The target is a nucleotidyltransferase domain-containing protein from Gammaproteobacteria, and the binder is a nanobody.

Target sequence: LIADRAWCVDQILPQAWQRFDWGDDPDIALGAVGGYGRGELHPYSDVDLLILLDSEDQESFREPIEGFLTLLWDIGLEVGQSVRSVQQCAEEARADLTVITTLMECRTICGPDSLRQRM

Starting nanobody, with both chains numbered sequentially and not by an antibody scheme: QVQLQESGGGLVQPGGSLRLSCAASGSIFSILIMGWYRQVPGKERELVATIDRRGSTEFADSARGRFTISRGNAKNTVYLQMNNLKPEDTAVYYCWSYQVSSYDSHTWGQGTQVTVSS

Computed backbone of the complex, before any changes:
Amino acid sequence: LIADRAWCVDQILPQAWQRFDWGDDPDIALGAVGGYGRGELHPYSDVDLLILLDSEDQESFREPIEGFLTLLWDIGLEVGQSVRSVQQCAEEARADLTVITTLMECRTICGPDSLRQRM
Amino acid sequence: QVQLQESGGGLVQPGGSLRLSCAASGSIFSILIMGWYRQVPGKERELVATIDRRGSTEFADSARGRFTISRGNAKNTVYLQMNNLKPEDTAVYYCWSYQVSSYDSHTWGQGTQVTVSS
Repeated sequence: LIADRAWCVDQILPQAWQRFDWGDDPDIALGAVGGYGRGELHPYSDVDLLILLDSEDQESFREPIEGFLTLLWDIGLEVGQSVRSVQQCAEEARADLTVITTLMECRTICGPDSLRQRM
Repeated sequence: QVQLQESGGGLVQPGGSLRLSCAASGSIFSILIMGWYRQVPGKERELVATIDRRGSTEFADSARGRFTISRGNAKNTVYLQMNNLKPEDTAVYYCWSYQVSSYDSHTWGQGTQVTVSS
């Protein structure tokens, strides 16, 4: 049951993501973290998401990020999201071991897996 | 980060009106949606009303037709106008925001008590 919910959300998110213009070969990715990242989504749990990008790209992706997150709200998905650069993740992981654990559980849903690997 | 401060709660007779205010501070331009939840002791928080950047609003069935939600001039303040209040509307009302953030995607205010009683 909890694995079935995660699978269903895995099908919804790419459909929502593709409604926005991320450009050709975009250096931005959507990842699943927490329980959702592990493929376990309890009936009342938020869908925990990470939008990962290069720090130099944050402003260029601002508009589609805002649109995407608003769309998830509009369709009724209860999400907990963060938007972070690869460098920001690395800095936070050096400072806090709990951040390392969260990042190790990340699973790429949309966009290049190379961003997660660089973390 | 976003910080939220509510005001305007109080005691009112059935059929009366109250106007709640919520002022946002901090990273206010990251806010996508603001709104109000309420909580009766012993129950889960429930959504009352939301408003997005474009002015689009949503209401819970219990609030529709009696409550309105609006934004202030600077878009960092949200108002909940509550009319024709009923004893069932008695609750702690929490301002809430949904934002783009590196840390917390949702922020809650401290809450303001609304009591509807004869």

Every verdict on binding here rests on a computed estimate of how good the interface looks, and the structures are models too; nothing was measured.

The first variant carried L32->H + I33->V + R53->Y + Y98->N. In the parent, the starting nanobody, L32 and I33 of the first binding loop lay on a target helix, L32 against the target's E66 and L69 and I33 against its W73. R53, in the second loop, formed a salt bridge with E66 but sat near the like-charged R62. Y98, in the third loop, packed on L69, W73 and V79, and its side chain hydrogen-bonded to the backbone of L69. The variant was predicted to bind worse, so the parent was kept. Its pose was too uncertain to show what the new residues touched. N98 probably cost the interface an aromatic ring in a greasy patch, though the mutations were not separated.

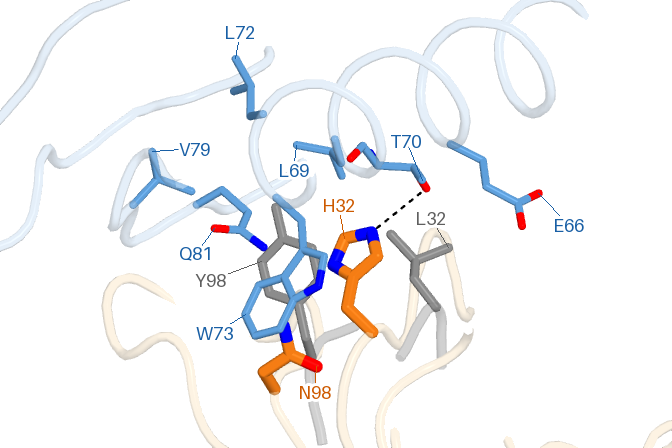
L32->H and Y98->N beside the target's E66, L69, W73 and V79, with the old side chains in gray, the new ones in orange and the target's residues in blue. In every panel, a dashed line is a polar contact in that particular model; the text counts only contacts that most of the models share.

From the same parent came L32->M + S105->K. L32 rested on the target's E66 and L69. S105, in the third loop, packed on the target's G80 and Q81, and its side chain hydrogen-bonded to the backbone of Q81. This variant was computed to be strongly unfavorable, and the parent stayed. The model gave no reliable placement for either new side chain. One plausible cause is K105, which puts a long, charged chain where a small polar one had fitted closely against the strand.

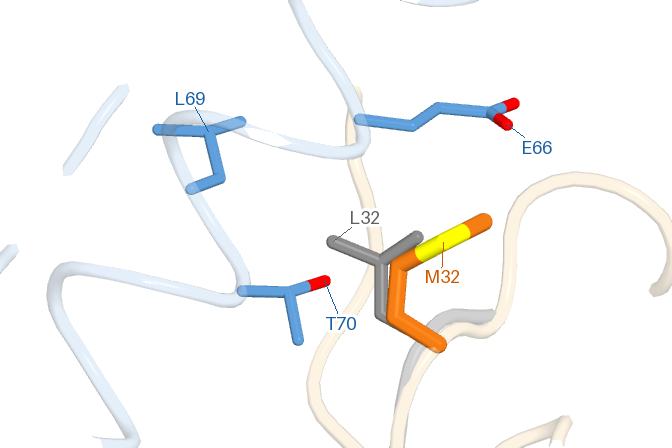
L32->M laid onto the parent's pose, near the target's E66, L69 and T70.

Next, S102->A + S105->R was tried on the unchanged parent. The side chain of S102 hydrogen-bonded to the backbone of the target's V83 and to Q88, while its own backbone bonded to R84. S105 had the contacts with G80 and Q81 already described. The model rated the variant far less likely to bind, and it was set aside. Its contacts could not be read with confidence. As with lysine, the size and charge of R105 may have suited this tight spot poorly, but the loss of the S102 side chain came with it.

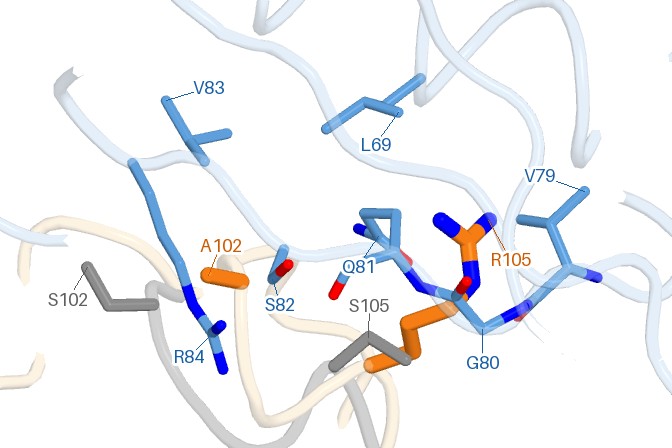
S102->A and S105->R laid onto the parent's pose, near the target's G80, Q81, V83 and R84.

The following variant, again from the starting nanobody, was I33->S + S101->G. I33 packed on the target's W73, and S101 paired with V83, backbone to backbone. The change was expected to reduce affinity, a plain step down, and the parent held. No dependable pose was available for the new residues. The likelier weakness is S33, a smaller and more polar side chain than the isoleucine that had covered W73, though G101 cannot be cleared.

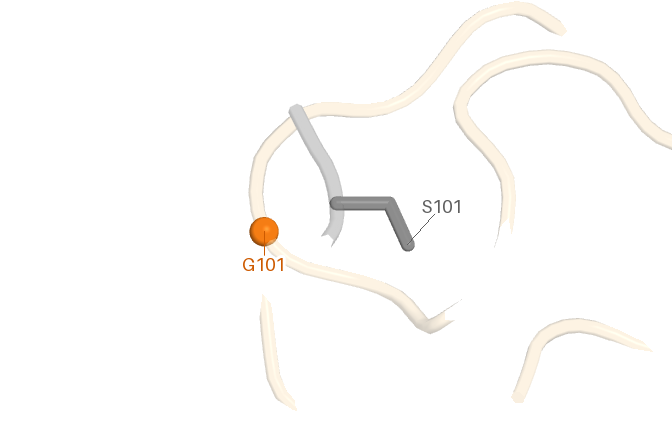
S101->G laid onto the parent's pose, where no target residue is close enough to be drawn.

W96->L + H106->R altered two positions in the third loop. W96 packed on the target's W73, and the side chain of H106 hydrogen-bonded to the backbone of V79. This variant was predicted to bind better, by a plain margin, and became the new parent. L96 still packed on W73, while R106 came only loosely near D46, E78 and V79. R53 now packed on E66, and the S102 side chain lost its bond to the V83 backbone. The positive charge of R106 near two acidic residues may have helped, but the pair was not split.

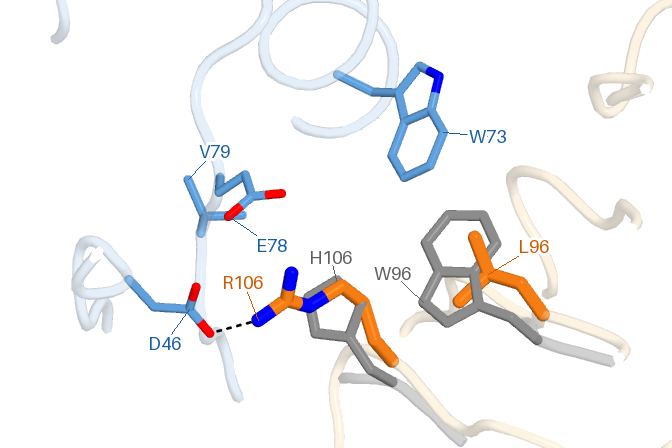
W96->L and H106->R near the target's D46, W73, E78 and V79.

On this parent, S30->M + L32->Y + I33->S + R106->N was tried. S30 hydrogen-bonded to the target's E66 and packed against it. L32 lay on E66 and L69, I33 lay on W73, and R106 hovered near D46, E78 and V79. The model made the variant much less likely to bind, and the parent was unchanged. Where the new side chains would settle remained unclear. N106 would remove a positive charge from an acidic neighborhood, one possible contribution among four.

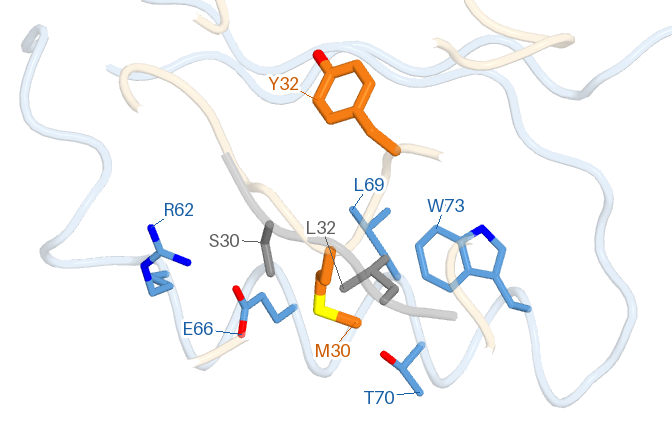
S30->M and L32->Y near the target's R62, E66, L69 and W73.

The next variant was L96->W + S102->F, the first of these restoring the starting residue. L96 packed on the target's W73. S102 bonded to R84 through its backbone and to Q88 through its side chain. The pair was expected to reduce affinity greatly, and L96 and S102 were retained. W96 still covered W73, and F102 packed on V83 and Q88 while keeping the backbone bond to R84. F29 gained contact with I65 and V100 with L69, while Y98 no longer packed on L69. These contacts do not explain so large a fall.

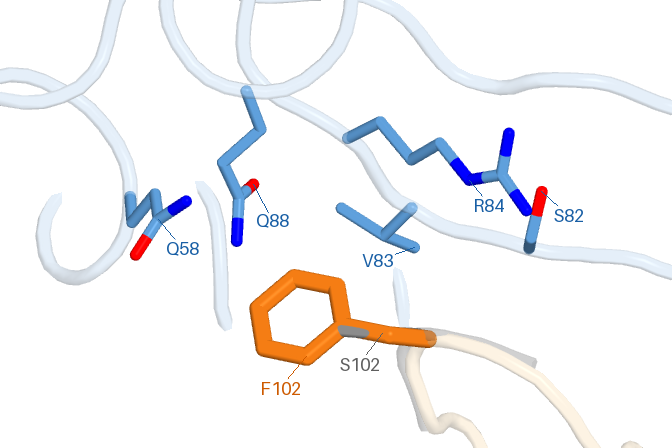
S102->F near the target's Q58, V83, R84 and Q88.

F29->L + R53->Y + Y98->R + R106->H followed. F29 packed on the target's R62 and bonded to it through its backbone. R53 packed on E66, and Y98 sat among L69, W73 and V79, its side chain bonded to the L69 backbone. R106 was near D46, E78 and V79. The combination was computed to be highly unfavorable, leaving the parent in place. The predicted pose was not firm enough to interpret. R98 would set a charge in a largely hydrophobic patch, a reasonable suspect but not an isolated one.

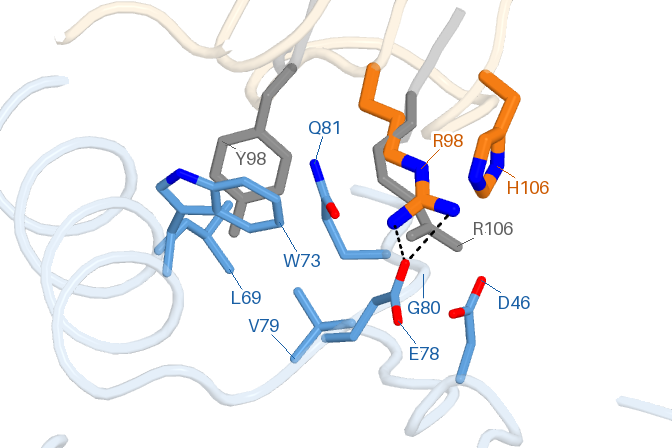
Y98->R and R106->H near the target's D46, L69, W73, E78 and V79.

R54->N + V100->K + Y103->W + D104->E came next. R54 had no steady contact with the target. V100 packed on its I65 and V83, Y103 hydrogen-bonded to E92, and D104 was only near Q81. The variant was predicted to bind worse, a plain drop, and was not carried forward. The whole pose shifted. W103 kept the bond to E92 and packed on R84, V99, T102 and L103. E104 approached R84, but K100 merely neared G80 and Q81. Trading a hydrophobic valine for a charged lysine may have outweighed the tryptophan's new contacts.

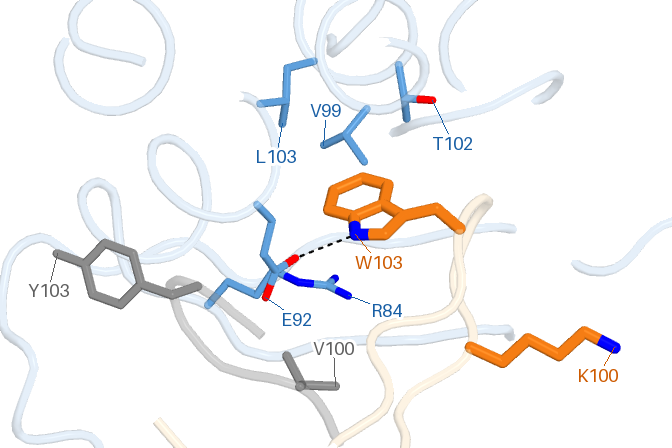
V100->K and Y103->W in the variant's pose with the old binder laid onto it, near the target's R84, E92, V99 and L103.

The same parent then received F29->I + I33->M + R54->T + Y98->L. F29 packed on and bonded to the target's R62, I33 lay on W73, and R54 touched nothing steadily. Y98 packed on L69, W73 and V79 and bonded to the backbone of L69. By the model, this variant was far less likely to bind, and the parent survived. I29 lost its contacts, M33 stayed on W73, and T54 remained free. L98 kept only W73, and L96 lost its own packing there. Leucine at 98 has neither the ring nor the hydroxyl of tyrosine, which probably contributed.

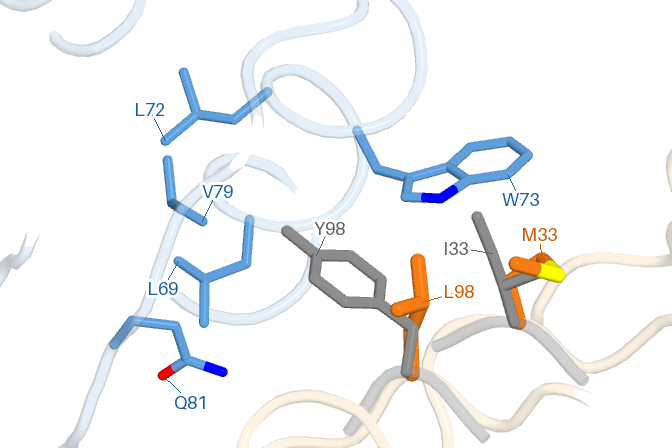
I33->M and Y98->L near the target's L69, W73, V79 and Q81.

L32->F + S105->T made two milder substitutions. L32 packed on the target's E66 and L69. S105 packed on G80 and Q81, its side chain bonding to Q81 and to the backbone of V79. Affinity was nevertheless expected to fall sharply, and the parent remained. The new contacts could not be assigned with confidence. Both newcomers are bulkier than the residues they replaced, so crowding is possible, though no contact confirms it.

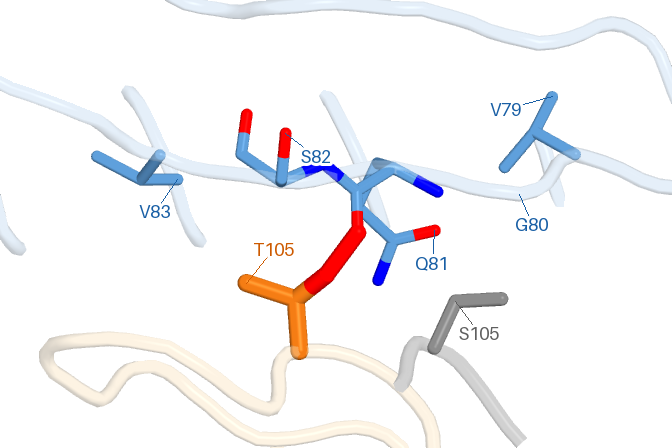
S105->T near the target's V79, G80, Q81 and V83.

F29->Y + Q99->H + S101->N + S102->F was tried next. F29 packed on the target's R62 and bonded to it through its backbone, as Q99 did to Q81. S101 was loosely near Q81, S82 and V83, and S102 bonded to R84 and Q88. The model predicted much better binding, and this variant became the parent. Y29 kept its hold on R62, packed on Q58 and added a side-chain bond to the Q58 backbone. H99 kept the backbone bond to Q81, and N101 paired with the V83 backbone. F102 kept its backbone bond to R84 and packed on R84, Q88, C89, E92 and V99. Nearby, Y98 packed on Q81, Y103 bonded to D96, and R106 bonded to the V79 backbone, while V100 lost I65. The broad packing of F102 is a likely contributor, but the same residue had fared badly beside W96, so it cannot take sole credit.

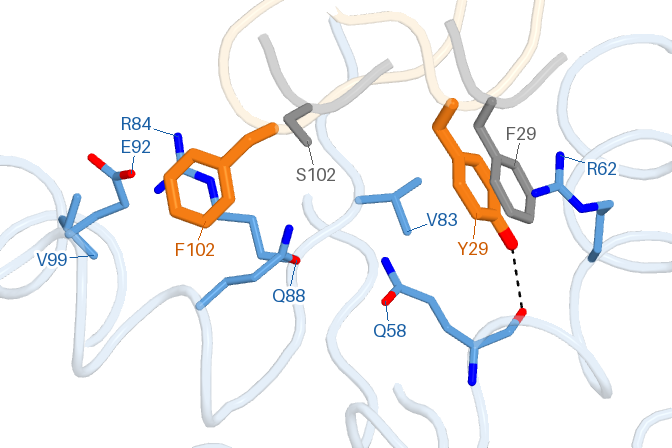
F29->Y and S102->F near the target's Q58, R62, R84, Q88, E92 and V99.

From the new parent came T50->V + F102->Y. T50 was only near the target's W73, whereas F102 had the broad contacts just described. The variant was computed to be very unfavorable, and F102 stayed. V50 had no steady contact. Y102 kept R84, Q88 and E92, and gained a hydrogen bond to E92, but lost C89 and V99. R54 formed a salt bridge with E63, while N101 lost its pairing with V83 and Y103 its bonds to E92 and D96. The added hydroxyl may have fitted poorly where the plain ring had packed, although T50->V was also present.

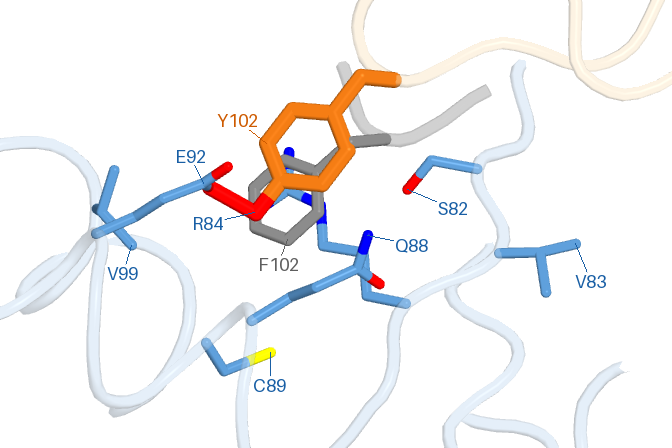
F102->Y near the target's V83, R84, Q88, C89, E92 and V99.

S30->D + D52->N + L96->K + N101->D changed all three loops. S30 bonded to and packed on the target's E66, and D52 was only near T70. L96 covered W73, and N101 paired with V83 through the backbone. The variant was predicted to bind far worse, and the parent was retained. It yielded no trustworthy view of the new contacts. D30 would place a negative charge beside the negative E66, a probable penalty, but one of several changes.

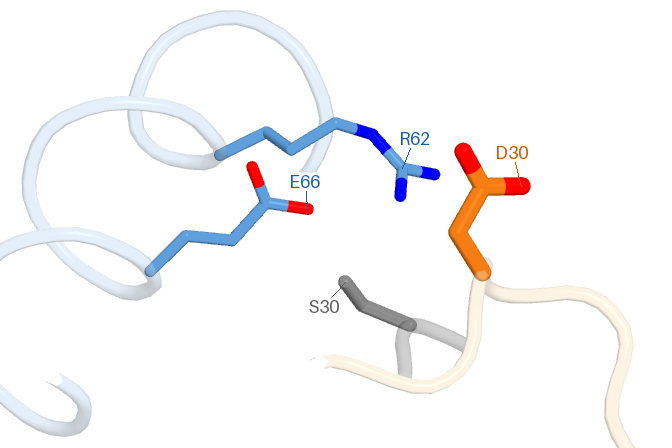
S30->D laid onto the parent's pose, near the target's R62 and E66.

Y29->I + E58->Q + F102->I + S105->D was next. Y29 held the target's Q58 and R62, the binder's E58 had no steady contact, F102 packed broadly around R84 and V99, and S105 packed on G80 and Q81 and bonded to the Q81 backbone. The model considered the variant far less likely to bind, so none of the four was adopted. I29 and I102 were left with only loose contacts, and the binder's Q58 came near D74. D105 kept Q81 but lost G80. R54 gained a salt bridge with E63, while Y98 lost Q81, N101 lost V83 and Y103 lost E92. Replacing two aromatic rings with smaller side chains probably thinned the interface.

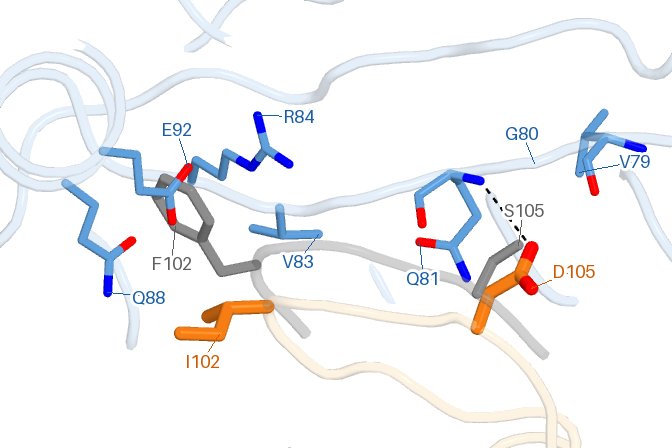
F102->I and S105->D near the target's G80, Q81, V83, R84, Q88 and E92.

I33->G + Y98->F + N101->S + F102->S followed, the last two restoring starting residues. I33 packed on the target's W73. Y98 packed on W73, V79 and Q81 and bonded to the L69 backbone, N101 paired with V83, and F102 packed from R84 to V99. Affinity was expected to drop heavily, and the parent was unaltered. The variant's pose was too doubtful to describe. G33 and S102 would both remove hydrophobic surface, the simplest explanation, without showing which mattered more.

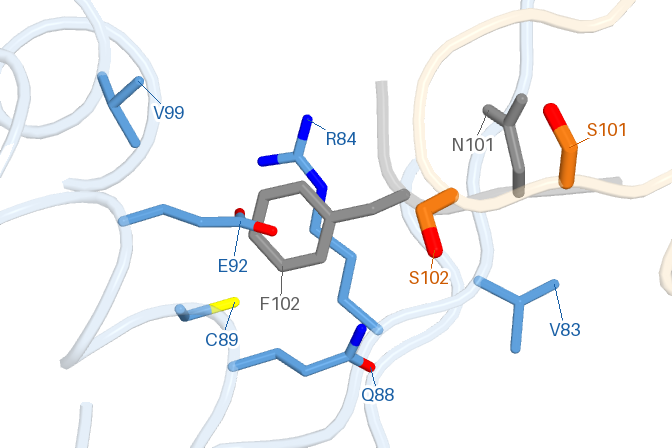
N101->S and F102->S near the target's V83, R84, Q88, C89, E92 and V99.

In Y29->L + I33->G + Y98->R + R106->H, Y29 held the target's Q58 and R62, I33 covered W73, and Y98 packed on W73, V79 and Q81 and bonded to the L69 backbone. The R106 side chain bonded to the backbone of V79. The set was computed to be strongly unfavorable, and the parent carried on. No clear arrangement emerged for the new residues. R98 would again replace an aromatic ring with a charged chain among hydrophobic neighbors, a likely but unseparated cost.

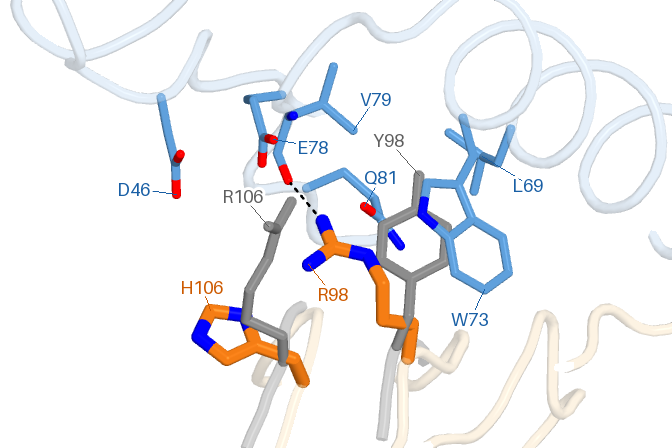
Y98->R and R106->H near the target's D46, L69, W73, V79 and Q81.

I33->Y + E58->D then tested the first and second loops. I33 packed on the target's W73, and the binder's E58 had no steady contact. The variant was predicted to bind much worse, and I33 was kept. Yet Y33 packed on T70 and W73 and hydrogen-bonded to D74, D58 remained without steady contact, and R106 gained a salt bridge with D46. The contacts do not account for the result; the larger ring may have carried a cost they fail to show.

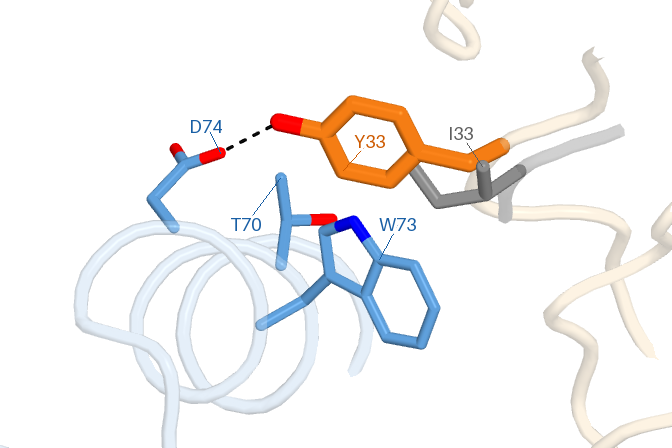
I33->Y near the target's T70, W73 and D74.

F102->S + S105->H returned to the third loop. F102 packed on the target's R84, Q88, C89, E92 and V99, with a backbone bond to R84. S105 packed on G80 and Q81 and bonded to the Q81 backbone. By the model, binding became far less likely, and the parent stood. S102 was only loosely near S82, V83, R84 and Q88. H105 still packed on G80 and Q81 and bonded to the V79 backbone, but Y103 lost its bonds to E92 and D96. Loss of the phenylalanine's wide hydrophobic contact is the likeliest reason, though H105 may have contributed.

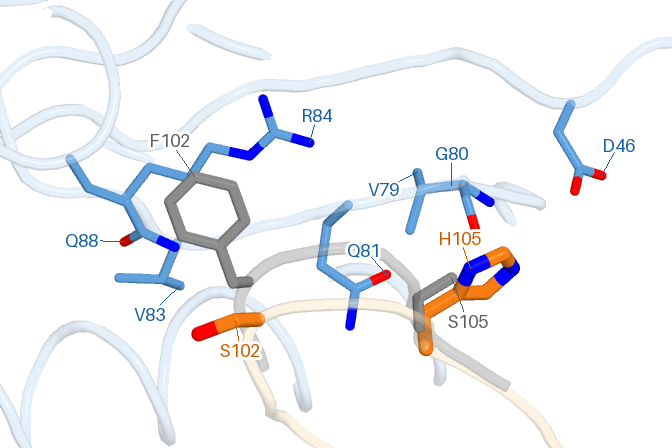
F102->S and S105->H near the target's V79, G80, Q81, V83, R84 and Q88.

The best design overall was therefore the variant that introduced Y29, H99, N101 and F102 on top of L96 and R106. It was predicted to bind far better than the starting nanobody.

Final nanobody: QVQLQESGGGLVQPGGSLRLSCAASGSIYSILIMGWYRQVPGKERELVATIDRRGSTEFADSARGRFTISRGNAKNTVYLQMNNLKPEDTAVYYCLSYHVNFYDSRTWGQGTQVTVSS

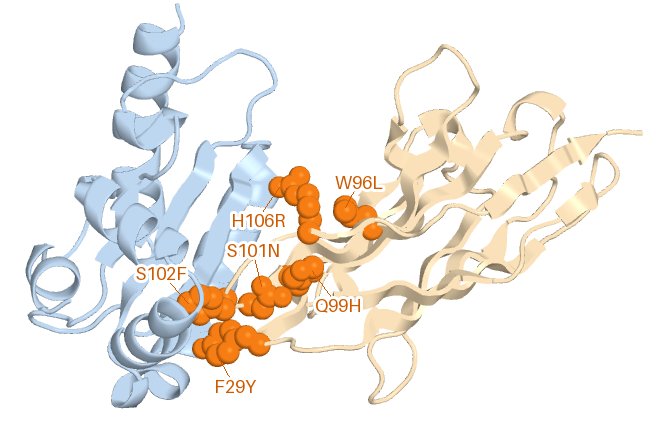
The whole final complex, with the target in pale blue, the binder in pale orange and the side chains that differ from the start as orange spheres.

The predictions favor a binder that covers the target's helix around E66, L69 and W73, runs along the strand from V79 to R84, and reaches the surface formed by Q88, C89, E92 and V99. On the helix, they favor leucine at 32 and isoleucine at 33; every replacement tried at either position, larger, smaller or more polar, came in a losing variant. Position 96 did best with leucine against W73, although its gain arrived together with R106. Y98 deserves to be kept for both its ring and its side-chain bond to the L69 backbone, since asparagine, arginine, leucine and phenylalanine all appeared in losers.

Near the acidic E63 and E66, the final design uses R53 and a small polar S30, and negative charge at 30 looks unwise. Y29 suits Q58 and R62. Along the strand, position 105 favors a small serine: lysine, arginine, threonine, aspartate and histidine all accompanied large predicted losses. N101 and H99 contribute through their backbones, so their side chains explain less. R106 suits the neighborhood of D46 and E78, and V100 is better left hydrophobic than charged.

F102 offers the broadest contact, and tyrosine, isoleucine and serine there all came with large losses. It still seems to depend on its surroundings, having failed beside W96. Y103 supports it with bonds to E92 and D96. Most of these lessons come from mutations made together, so they are best taken as preferences to test one at a time.